The target was a spermine/spermidine acetyltransferase from Bacillota, or possibly one domain of it. Enzymes of this kind transfer an acetyl group from acetyl-CoA to polyamines.

Target sequence: MVELKKITWENFNECLSLDVTENQQNFIDSNVYALAQAYVAATNDKFPPIAYAVYNDQTVVGIVILVHKYAKDNKFYHENCYEVVSFMIGRQYQGKGYGKEAFARVIDLIKTFPEGKAKAICLSYDPKNDTARRLYASYGFTETGMINDIGEVVAKLPINK

The starting design was a helical minibinder of 63 residues.

Starting sequence: MAYYKQLLSRFSDSPLAVAAIREAYDEYIAANGGEDNLSDEEEDELKQILKKVARRYFWENQQ

Computed backbone of the complex, before any changes:
């Protein structure tokens, strides 16, 4: 059973140890860097991140990092949203459906509005990352037509209907 | 390279980001015989390098 759990002293080394494939490293920073950056954001920015370990049963298989943004603080949208800023499944756990199950749990979590109400889930991916494009389209994300500051395609999933 | 110029423009309010992006560009160009000699594969590799560097400042730049 796939679930999202808090990152704790007991599991953070497992979280840090997960890697993606060499090809995916072109699109995704290491978990060490992603979590360190989340710490900096939490202590310096207006919209602190929320980080979770992705479990399958008793095993950490991935991480996800979310940020709640209000419309006034969002360069790319005119509505409140949760942005998925990092989402990865470790290379040894890929191809088992865990990414699909994990993202369903992310949607469930966001619908509880843990950091405030929002009307959409937002994310971006490299235009050459066809795996990501197909995955998010399968959840109902649509590309907005916008390109963000690092040249990634912006996609959105409404959550209030 | 158009992507490099776009990044410098988009991150212009972050001197640390601009410096990091410029350093990565200069290092790659020096190692690969100059900007005029890059193959399509090398330009794509450079784009991914610059994007990874810029992503580290992207969180800050969204404000």
């Amino acid at each position: 059973m796939v679930e999202l759990k808090k990152i704790t002293w007991e599991n953070f080394n497992e979280c840090l140890s997960l890697d993606v494939t060499e090809n995916q490293q072109n699109f995704i920073d290491s978990n060490v860097y992603a979590l360190a950056q989340a710490y900096v954001a939490a202590t310096n920015d207006k919209f602190p991140p929320i980080a979770y370990a992705v479990y399958n049963d008793q095993t950490v298989v991935g991480i996800v990092i979310l940020v709640h943004k209000y419309a006034k603080d969002n360069k790319f949208y005119h509505e409140n949203c949760y942005e998925v800023v990092s989402f990865m499944i470790g290379r040894q756990y890929q191809g088992k459906g865990y990414g699909k199950e994990a993202f369903a749990r992310v949607i469930d979590l966001i619908k509880t509005f843990p950091e405030g109400k929002a009307k959409a889930i937002c994310l971006s991916y490299d235009p050459k990352n066809d795996t990501a494009r197909r995955l998010y389209a399968s959840y109902g994300f649509t590309e907005t037509g916008m390109i963000n500051d690092i040249g990634e395609v912006v996609a959105k999933l409404p959550i209030n209907k | 390279m158009a992507y490099y110029k776009q990044l410098l423009s988009r991150f212009s309010d972050s001197p640390l980001a601009v410096a990091a992006i410029r350093e990565a560009y200069d290092e790659y160009i020096a190692a690969n015989g100059g900007e005029d000699n890059l193959s399509d594969e090398e330009e794509d590799e450079l784009k991914q390098i610059l994007k990874k560097v810029a992503r580290r400042y992207f969180w800050e730049n969204q404000q």

The site on the target combined acidic residues (D29, D45, D126, E152), a loop running from N148 to I150, and a largely nonpolar patch around A41, P49, I65 and V85. The binder faced it mainly with helices 1 and 3. Every structure and binding change described here is a computational prediction, not an observation. Each candidate was made from the best design so far, called the reference, and compared with it.

When K51F and F58V were introduced into helix 3 of the starting design, predicted binding declined. The binder's K51 had formed salt bridges with target D126 and E152, while its F58 lay against the target's 148–150 loop. Phenylalanine cannot pair with acids, and valine covers less surface than a ring. Either loss could have mattered, but the candidate had no reliable pose to inspect.

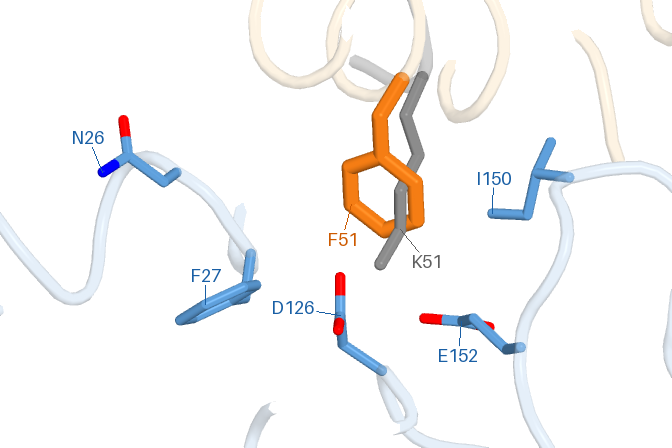
K51F is shown near target D126, I150 and E152, with the old side chain gray, the new one orange and target residues blue. These views use one predicted model apiece and draw its polar contacts as dashes; the text counts only contacts that most of the models share.

My guess from the modelling was that F11H, Q48K and F58A together weakened binding greatly. The binder's F11 and F58 had both rested on target D149 and I150, whereas its Q48 only grazed the target. The position of the altered binder was uncertain, but making one ring polar and removing the other plausibly left that loop poorly covered.

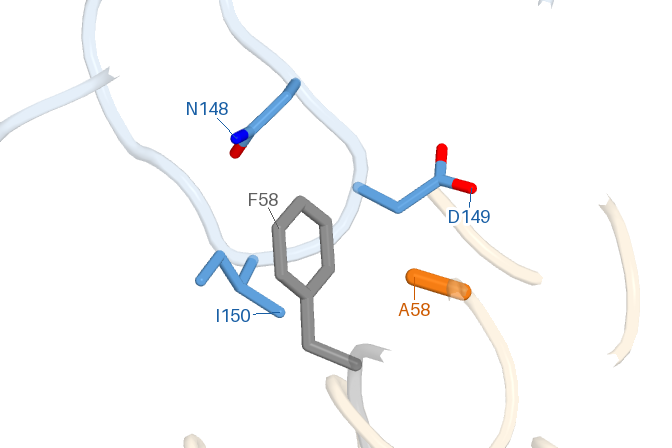
F58A is shown beside target N148, D149 and I150.

Next to the reference, the candidate with R10K, A54L and F58V was predicted to bind far worse. R10, in binder helix 1, had hydrogen-bonded to the backbone of target N148 and D149. Lysine kept the charge but not arginine's forked end, and leucine may have crowded target I150, which A54 had just brushed. With no dependable pose, these remained conjectures.

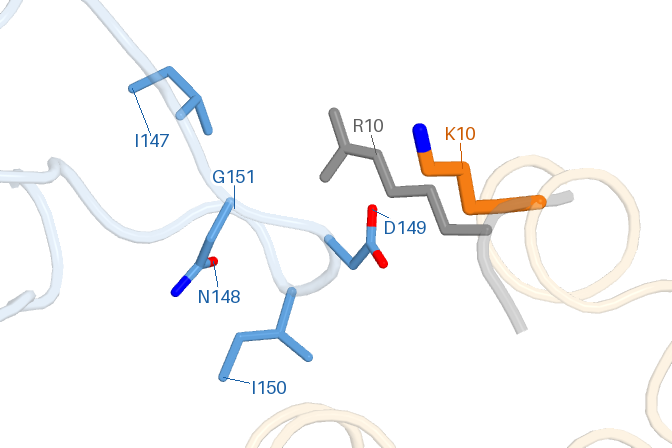
R10K is shown beside target residues I147 through G151.

When Y57Q and F58N were introduced, computed binding declined, and the docking was again uncertain. Both replacements put a polar amide in place of an aromatic ring in helix 3. The binder's Y57 had scarcely reached target Q37, so losing F58 from the 148–150 loop seemed the likelier cause.

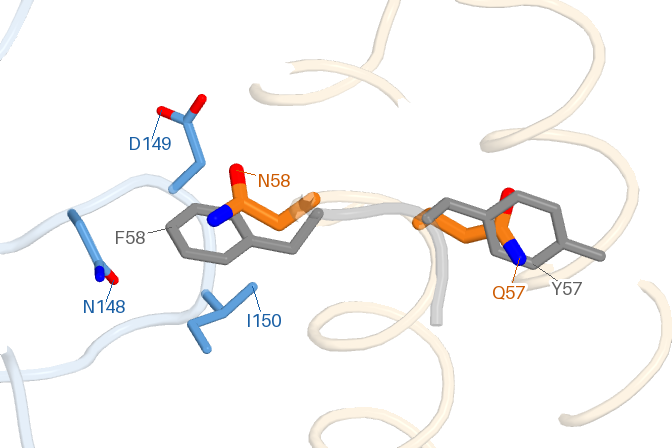
F58N and Y57Q are shown with target N148, D149 and I150.

I expected from the calculations that R55S with Y57R weakened binding severely. The binder's R55 had hydrogen-bonded to the backbone of target F27, leaned on I150 and formed a salt bridge with E152. Serine is too short to span those partners, and an arginine two positions along points elsewhere on the helix. No convincing pose emerged.

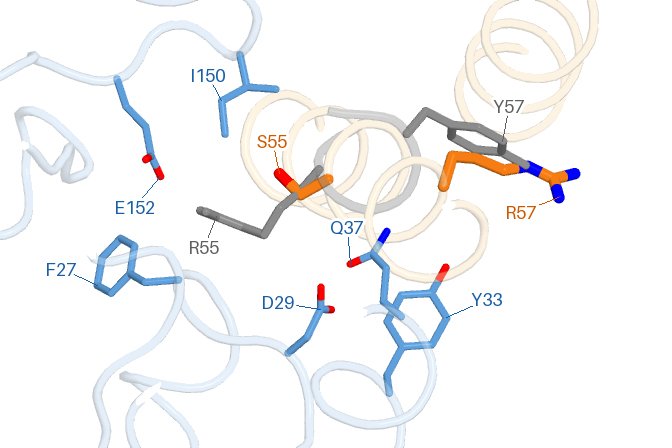
R55S and Y57R, laid onto the earlier design's pose, are shown near target F27, Q37, I150 and E152.

Compared with the reference, the R10V and R55H candidate bound far worse in the model, without a well-defined pose. Both binder arginines had donated hydrogen bonds to the target's backbone. A valine side chain cannot do that, and histidine is shorter and mostly uncharged, making it a doubtful partner for target E152.

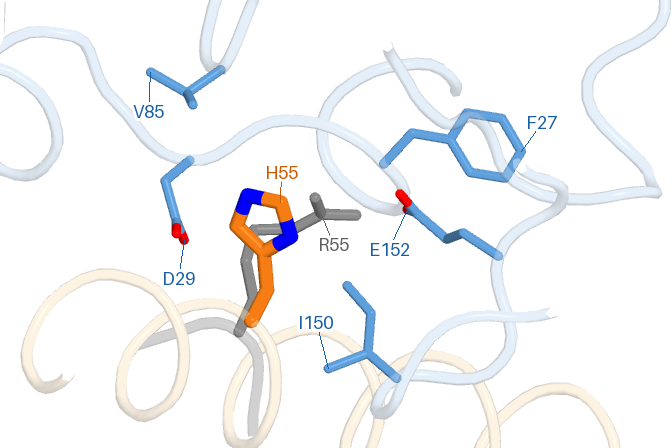
R55H, laid onto the earlier design's pose, is shown near target F27, D29, I150 and E152.

Once R10K and F11K were placed in helix 1, predicted binding fell steeply, and the binder could not be positioned reliably. Lysines might seem suited to target D149, but the old residues had supplied backbone hydrogen bonds and a nonpolar face against target I150. Positive charge alone apparently could not substitute.

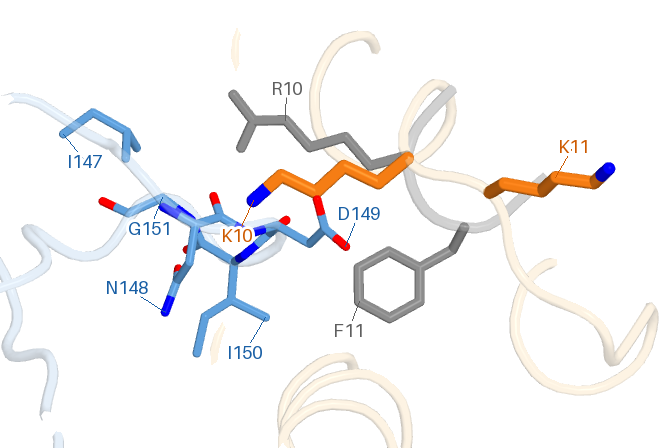
R10K and F11K, laid onto the earlier design's pose, are shown beside target I147 through G151.

My reading of the prediction was that L7H with Q48M weakened binding greatly. The binder's L7 had only skimmed target D149 and I150, and its Q48 had been similarly marginal at target N26, F27 and D126. These contacts did not explain so large a drop, and no trustworthy pose was available. Perhaps L7 supported the binder's own fold.

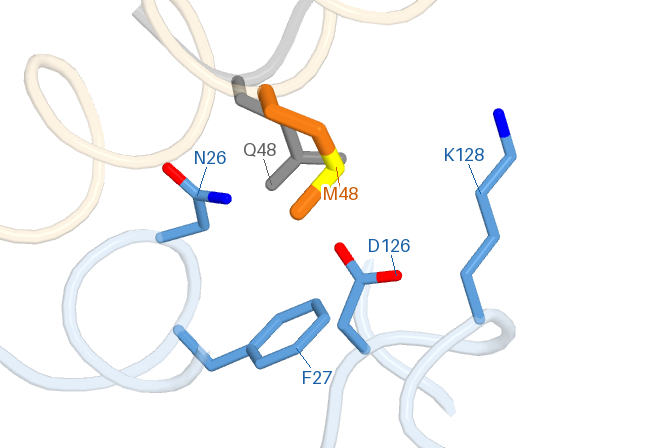
Q48M is shown near target N26, F27, D126 and K128.

Beside the reference, the L7K and F11H candidate was computed to bind far worse, with its placement unresolved. The old binder residues, one helical turn apart, had formed a nonpolar surface near target I150. Making both polar may have spoiled that surface or loosened the packing of helix 1.

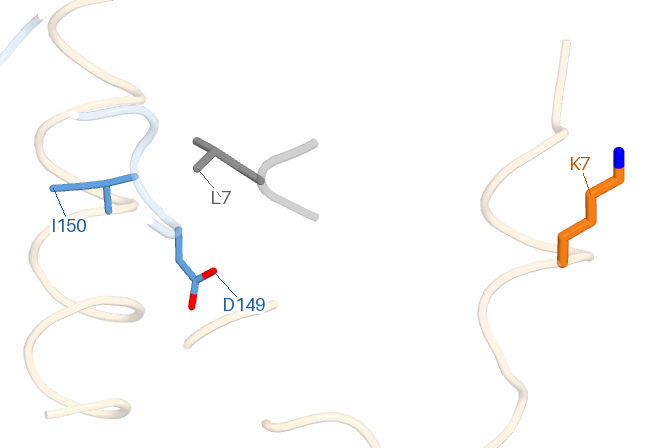
L7K, laid onto the earlier design's pose, is shown near target D149 and I150.

When K51R, F58R and Q63W were introduced, modelled binding declined. Position 51 kept its charge, but the binder lost its ring against the target's 148–150 loop and the terminal glutamine that had hydrogen-bonded to target D45. Without a credible pose, the result said little about arginine at 51 by itself.

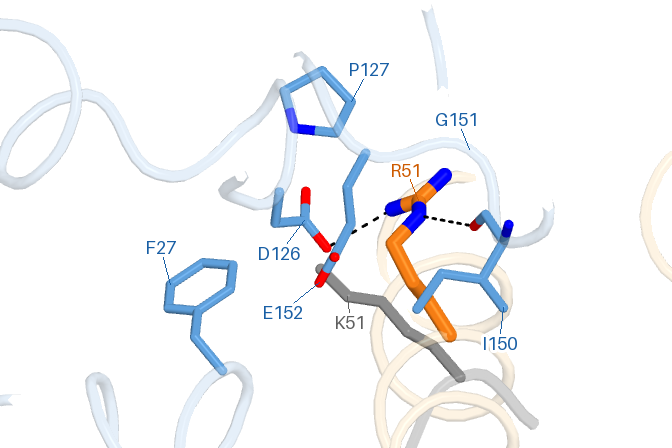
K51R is shown near target D126, I150 and E152.

My guess, following the model, was that R10L, Q62F and Q63E weakened binding greatly. Leucine could not reproduce R10's hydrogen bonds to the target's loop, and the binder's new E63 risked repelling target D45. The binder's Q62 had only brushed a charged area around target K69 and E83, an unlikely home for phenylalanine. The new arrangement could not be established.

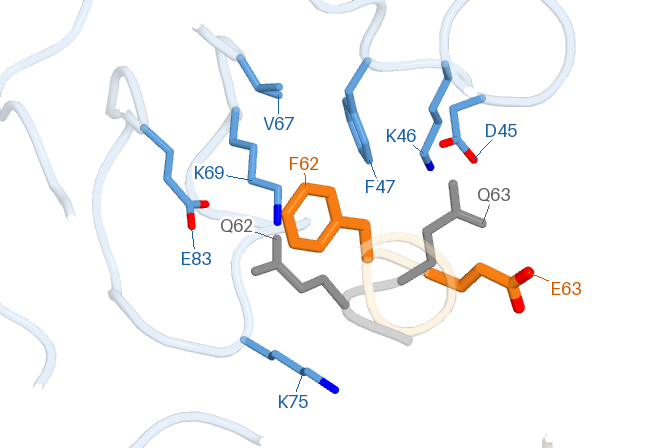
Q62F and Q63E are shown near target D45, F47, K69 and E83.

Next to the reference, the candidate with R10N, F58Y and N61K was predicted to bind better. The binder's Y58 preserved the ring's packing along the 148–150 loop and added a hydrogen bond to target N148. Its K61 turned a hydrogen bond with target D149 into a salt bridge, while N10 held the backbone of D149, though no longer that of N148. Elsewhere, binder K52 gained contact with target D29, and binder Q63 left target F47. Adding polar partners while keeping the ring probably helped, although no single replacement could be credited. All three were carried forward in the new reference.

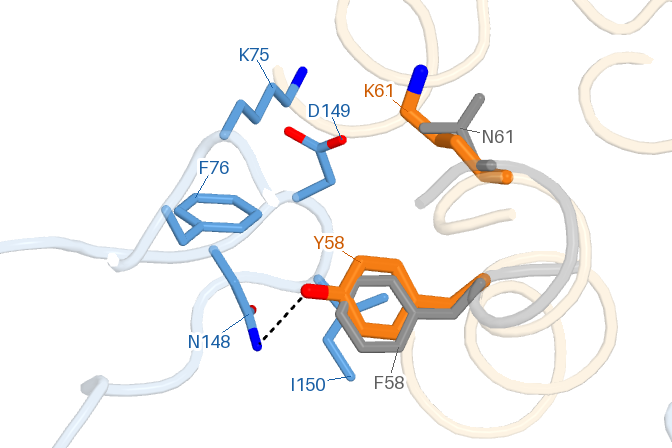
F58Y and N61K are shown beside target N148, D149 and I150.

When Y3I and K52D were introduced, predicted binding declined sharply. In helix 1, I3 lost the tyrosine's hydrogen bond to the backbone of target I150. In this comparison, binder K52 had hydrogen-bonded to the backbone of target Q25 and I28 and paired with D29, whereas D52 made no lasting contact. The binder's R56 also lost its salt bridge to target D29, and its Y58 the bond to target N148. Reversing a charge beside an acid plausibly unsettled the wider interface.

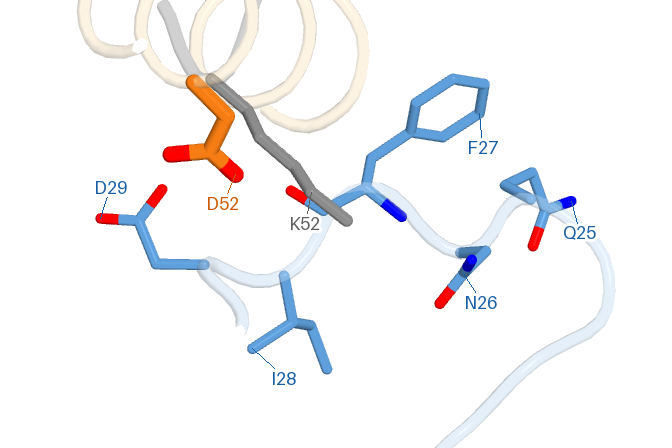
K52D is shown beside target Q25 through D29.

The calculations led me to expect that W59N with Q62A weakened binding. The binder's W59 had spread across target Q37, A38, A41, P49 and V85, but N59 offered only a hydrogen bond to Q37. Binder position 62 stayed peripheral, and K61 lost its packing on target D149. Uncovering the nonpolar patch was the likeliest cost.

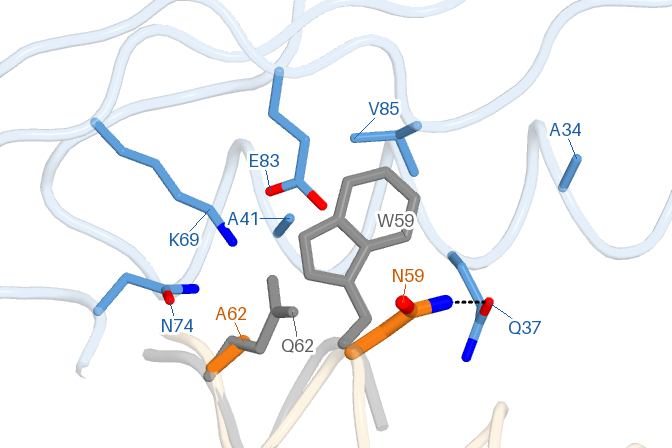
W59N and Q62A are shown with target Q37, A41, K69, E83 and V85.

Against the reference, the candidate with D44E and K47R in helix 3 bound better in the model. The binder's K47 had sat near a like charge, target K128, whereas R47 formed a salt bridge with target D126. Its E44 rested against K128 without the salt bridge D44 had made. Exchanging a repulsion for an attraction may have outweighed that loss. Both replacements joined the reference.

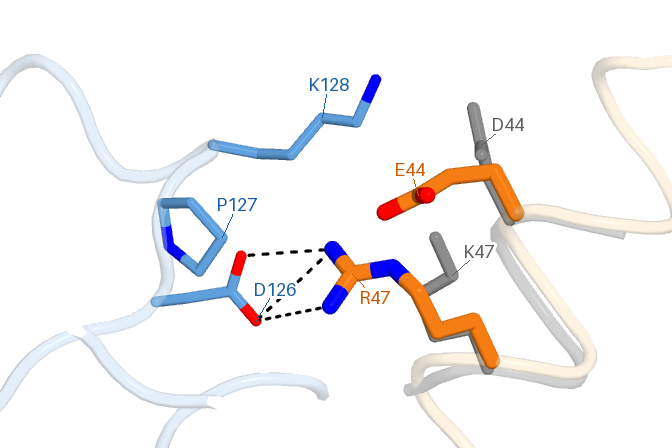
K47R and D44E are shown beside target D126, P127 and K128.

With Y3W, K51M and A54P introduced, computed binding dropped heavily, and no pose was dependable. Tryptophan lacked the hydroxyl suited to the backbone of target I150, and methionine could not form the salt bridges of binder K51 to target D126 and E152. Proline, which has no backbone NH, may also have bent helix 3.

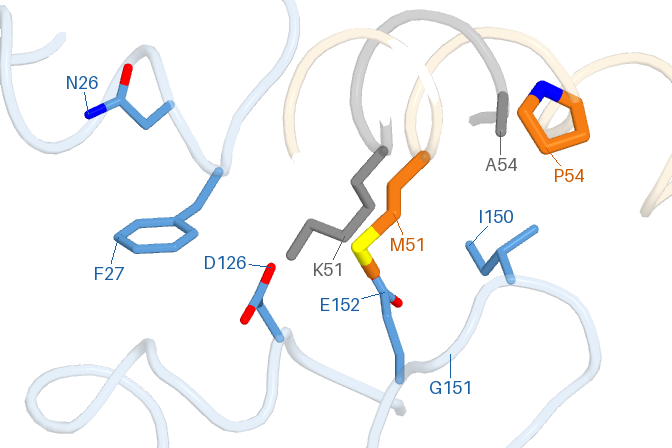
K51M and A54P are shown near target D126, I150 and E152.

My guess from the prediction was that Q48N, W59L and Q63Y weakened binding. In the reference, binder Q48 lay on target N26 and F27 and hydrogen-bonded to D126; the shorter N48 kept only N26. The binder's L59 hardly reached the nonpolar patch, and its Y63 moved onto it, giving up target D45. Binder Q62 gained hydrogen bonds to target K69 and E83, while binder R55 switched from target E152 to D29. A ring supplied from the chain's end apparently did not make up for the losses.

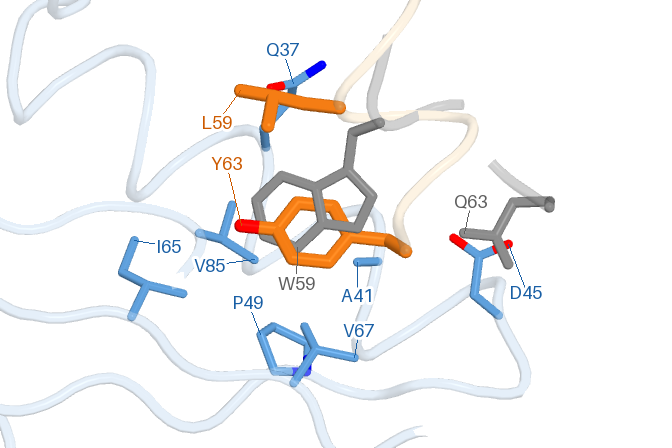
W59L and Q63Y are shown with target Q37, A41, D45, P49 and V85.

Next to the reference, the candidate with Q6M, Y28F and Q48L was predicted to bind about equally well. The binder's M6 just grazed target D149 through G151, and its position 28, in helix 2, had no steady target contact either way. Its L48 lost the hydrogen bond to target D126 and most of its packing, while W59 gained target V67. The contacts of Q48 therefore seemed dispensable, unless small gains offset them. The reference was kept.

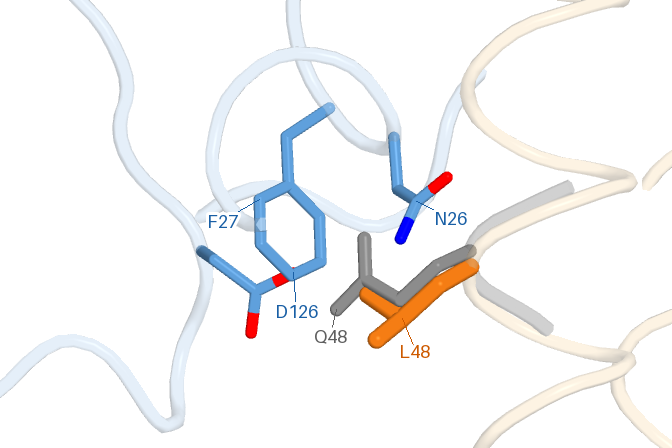
Q48L is shown near target N26, F27 and D126.

When Q6M and W59L were introduced, predicted binding declined. The binder's M6 gained contact with target G151, but L59 kept only target Q37 from the broad surface that tryptophan had covered. Since Q6M had just appeared in a neutral candidate, W59L was the probable cause. Being nonpolar seemed insufficient here without the breadth of the indole ring.

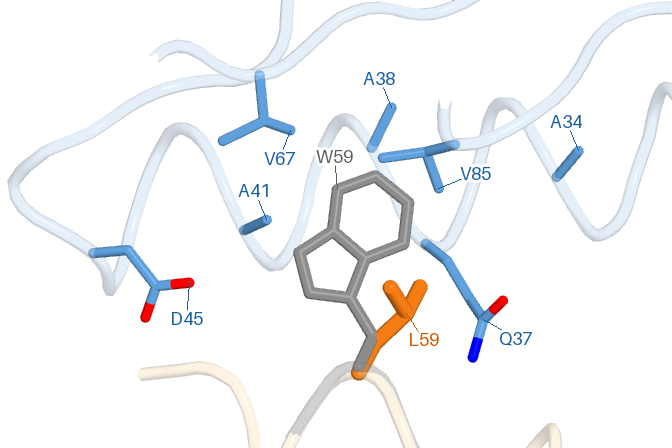
W59L is shown near target Q37, A38, A41 and V85.

The best design overall carried R10N, D44E, K47R, F58Y and N61K. It had a confidently modelled interface and was predicted to bind far better than the start.

Final sequence: MAYYKQLLSNFSDSPLAVAAIREAYDEYIAANGGEDNLSDEEEEELRQILKKVARRYYWEKQQ

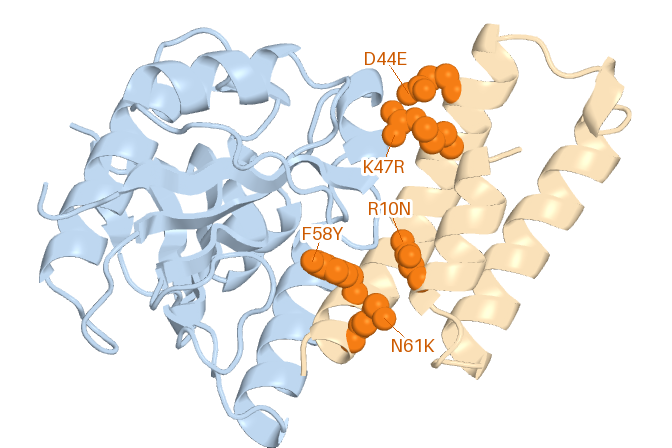
The whole final complex is shown with the target pale blue, the binder pale orange and side chains that differ from the start as orange spheres.

Since replacements always came in groups, preferences at single positions remained inferences. The predictions favored a broad aromatic side chain, binder W59, on the target's nonpolar patch. Along the target's 148–150 loop, they favored rings at binder 11 and 58, with hydrogen-bonding groups from Y3, N10 and Y58 and a positive K61 beside target D149. For the other acids, they favored long, positive binder side chains: R47 and K51 at target D126, K51 and R55 at E152, and K52 and R56 at D29. Binder positions 6, 28 and 48 appeared more tolerant.

The predictions argued against shrinking binder 58 or 59, making 7 or 11 polar, removing the charge at 51 or 55, placing acids near target D29 or D45, and putting proline within helix 3. What they favored was a binder that kept the target's nonpolar surfaces covered with rings and met the surrounding acids with positive side chains long enough to reach them.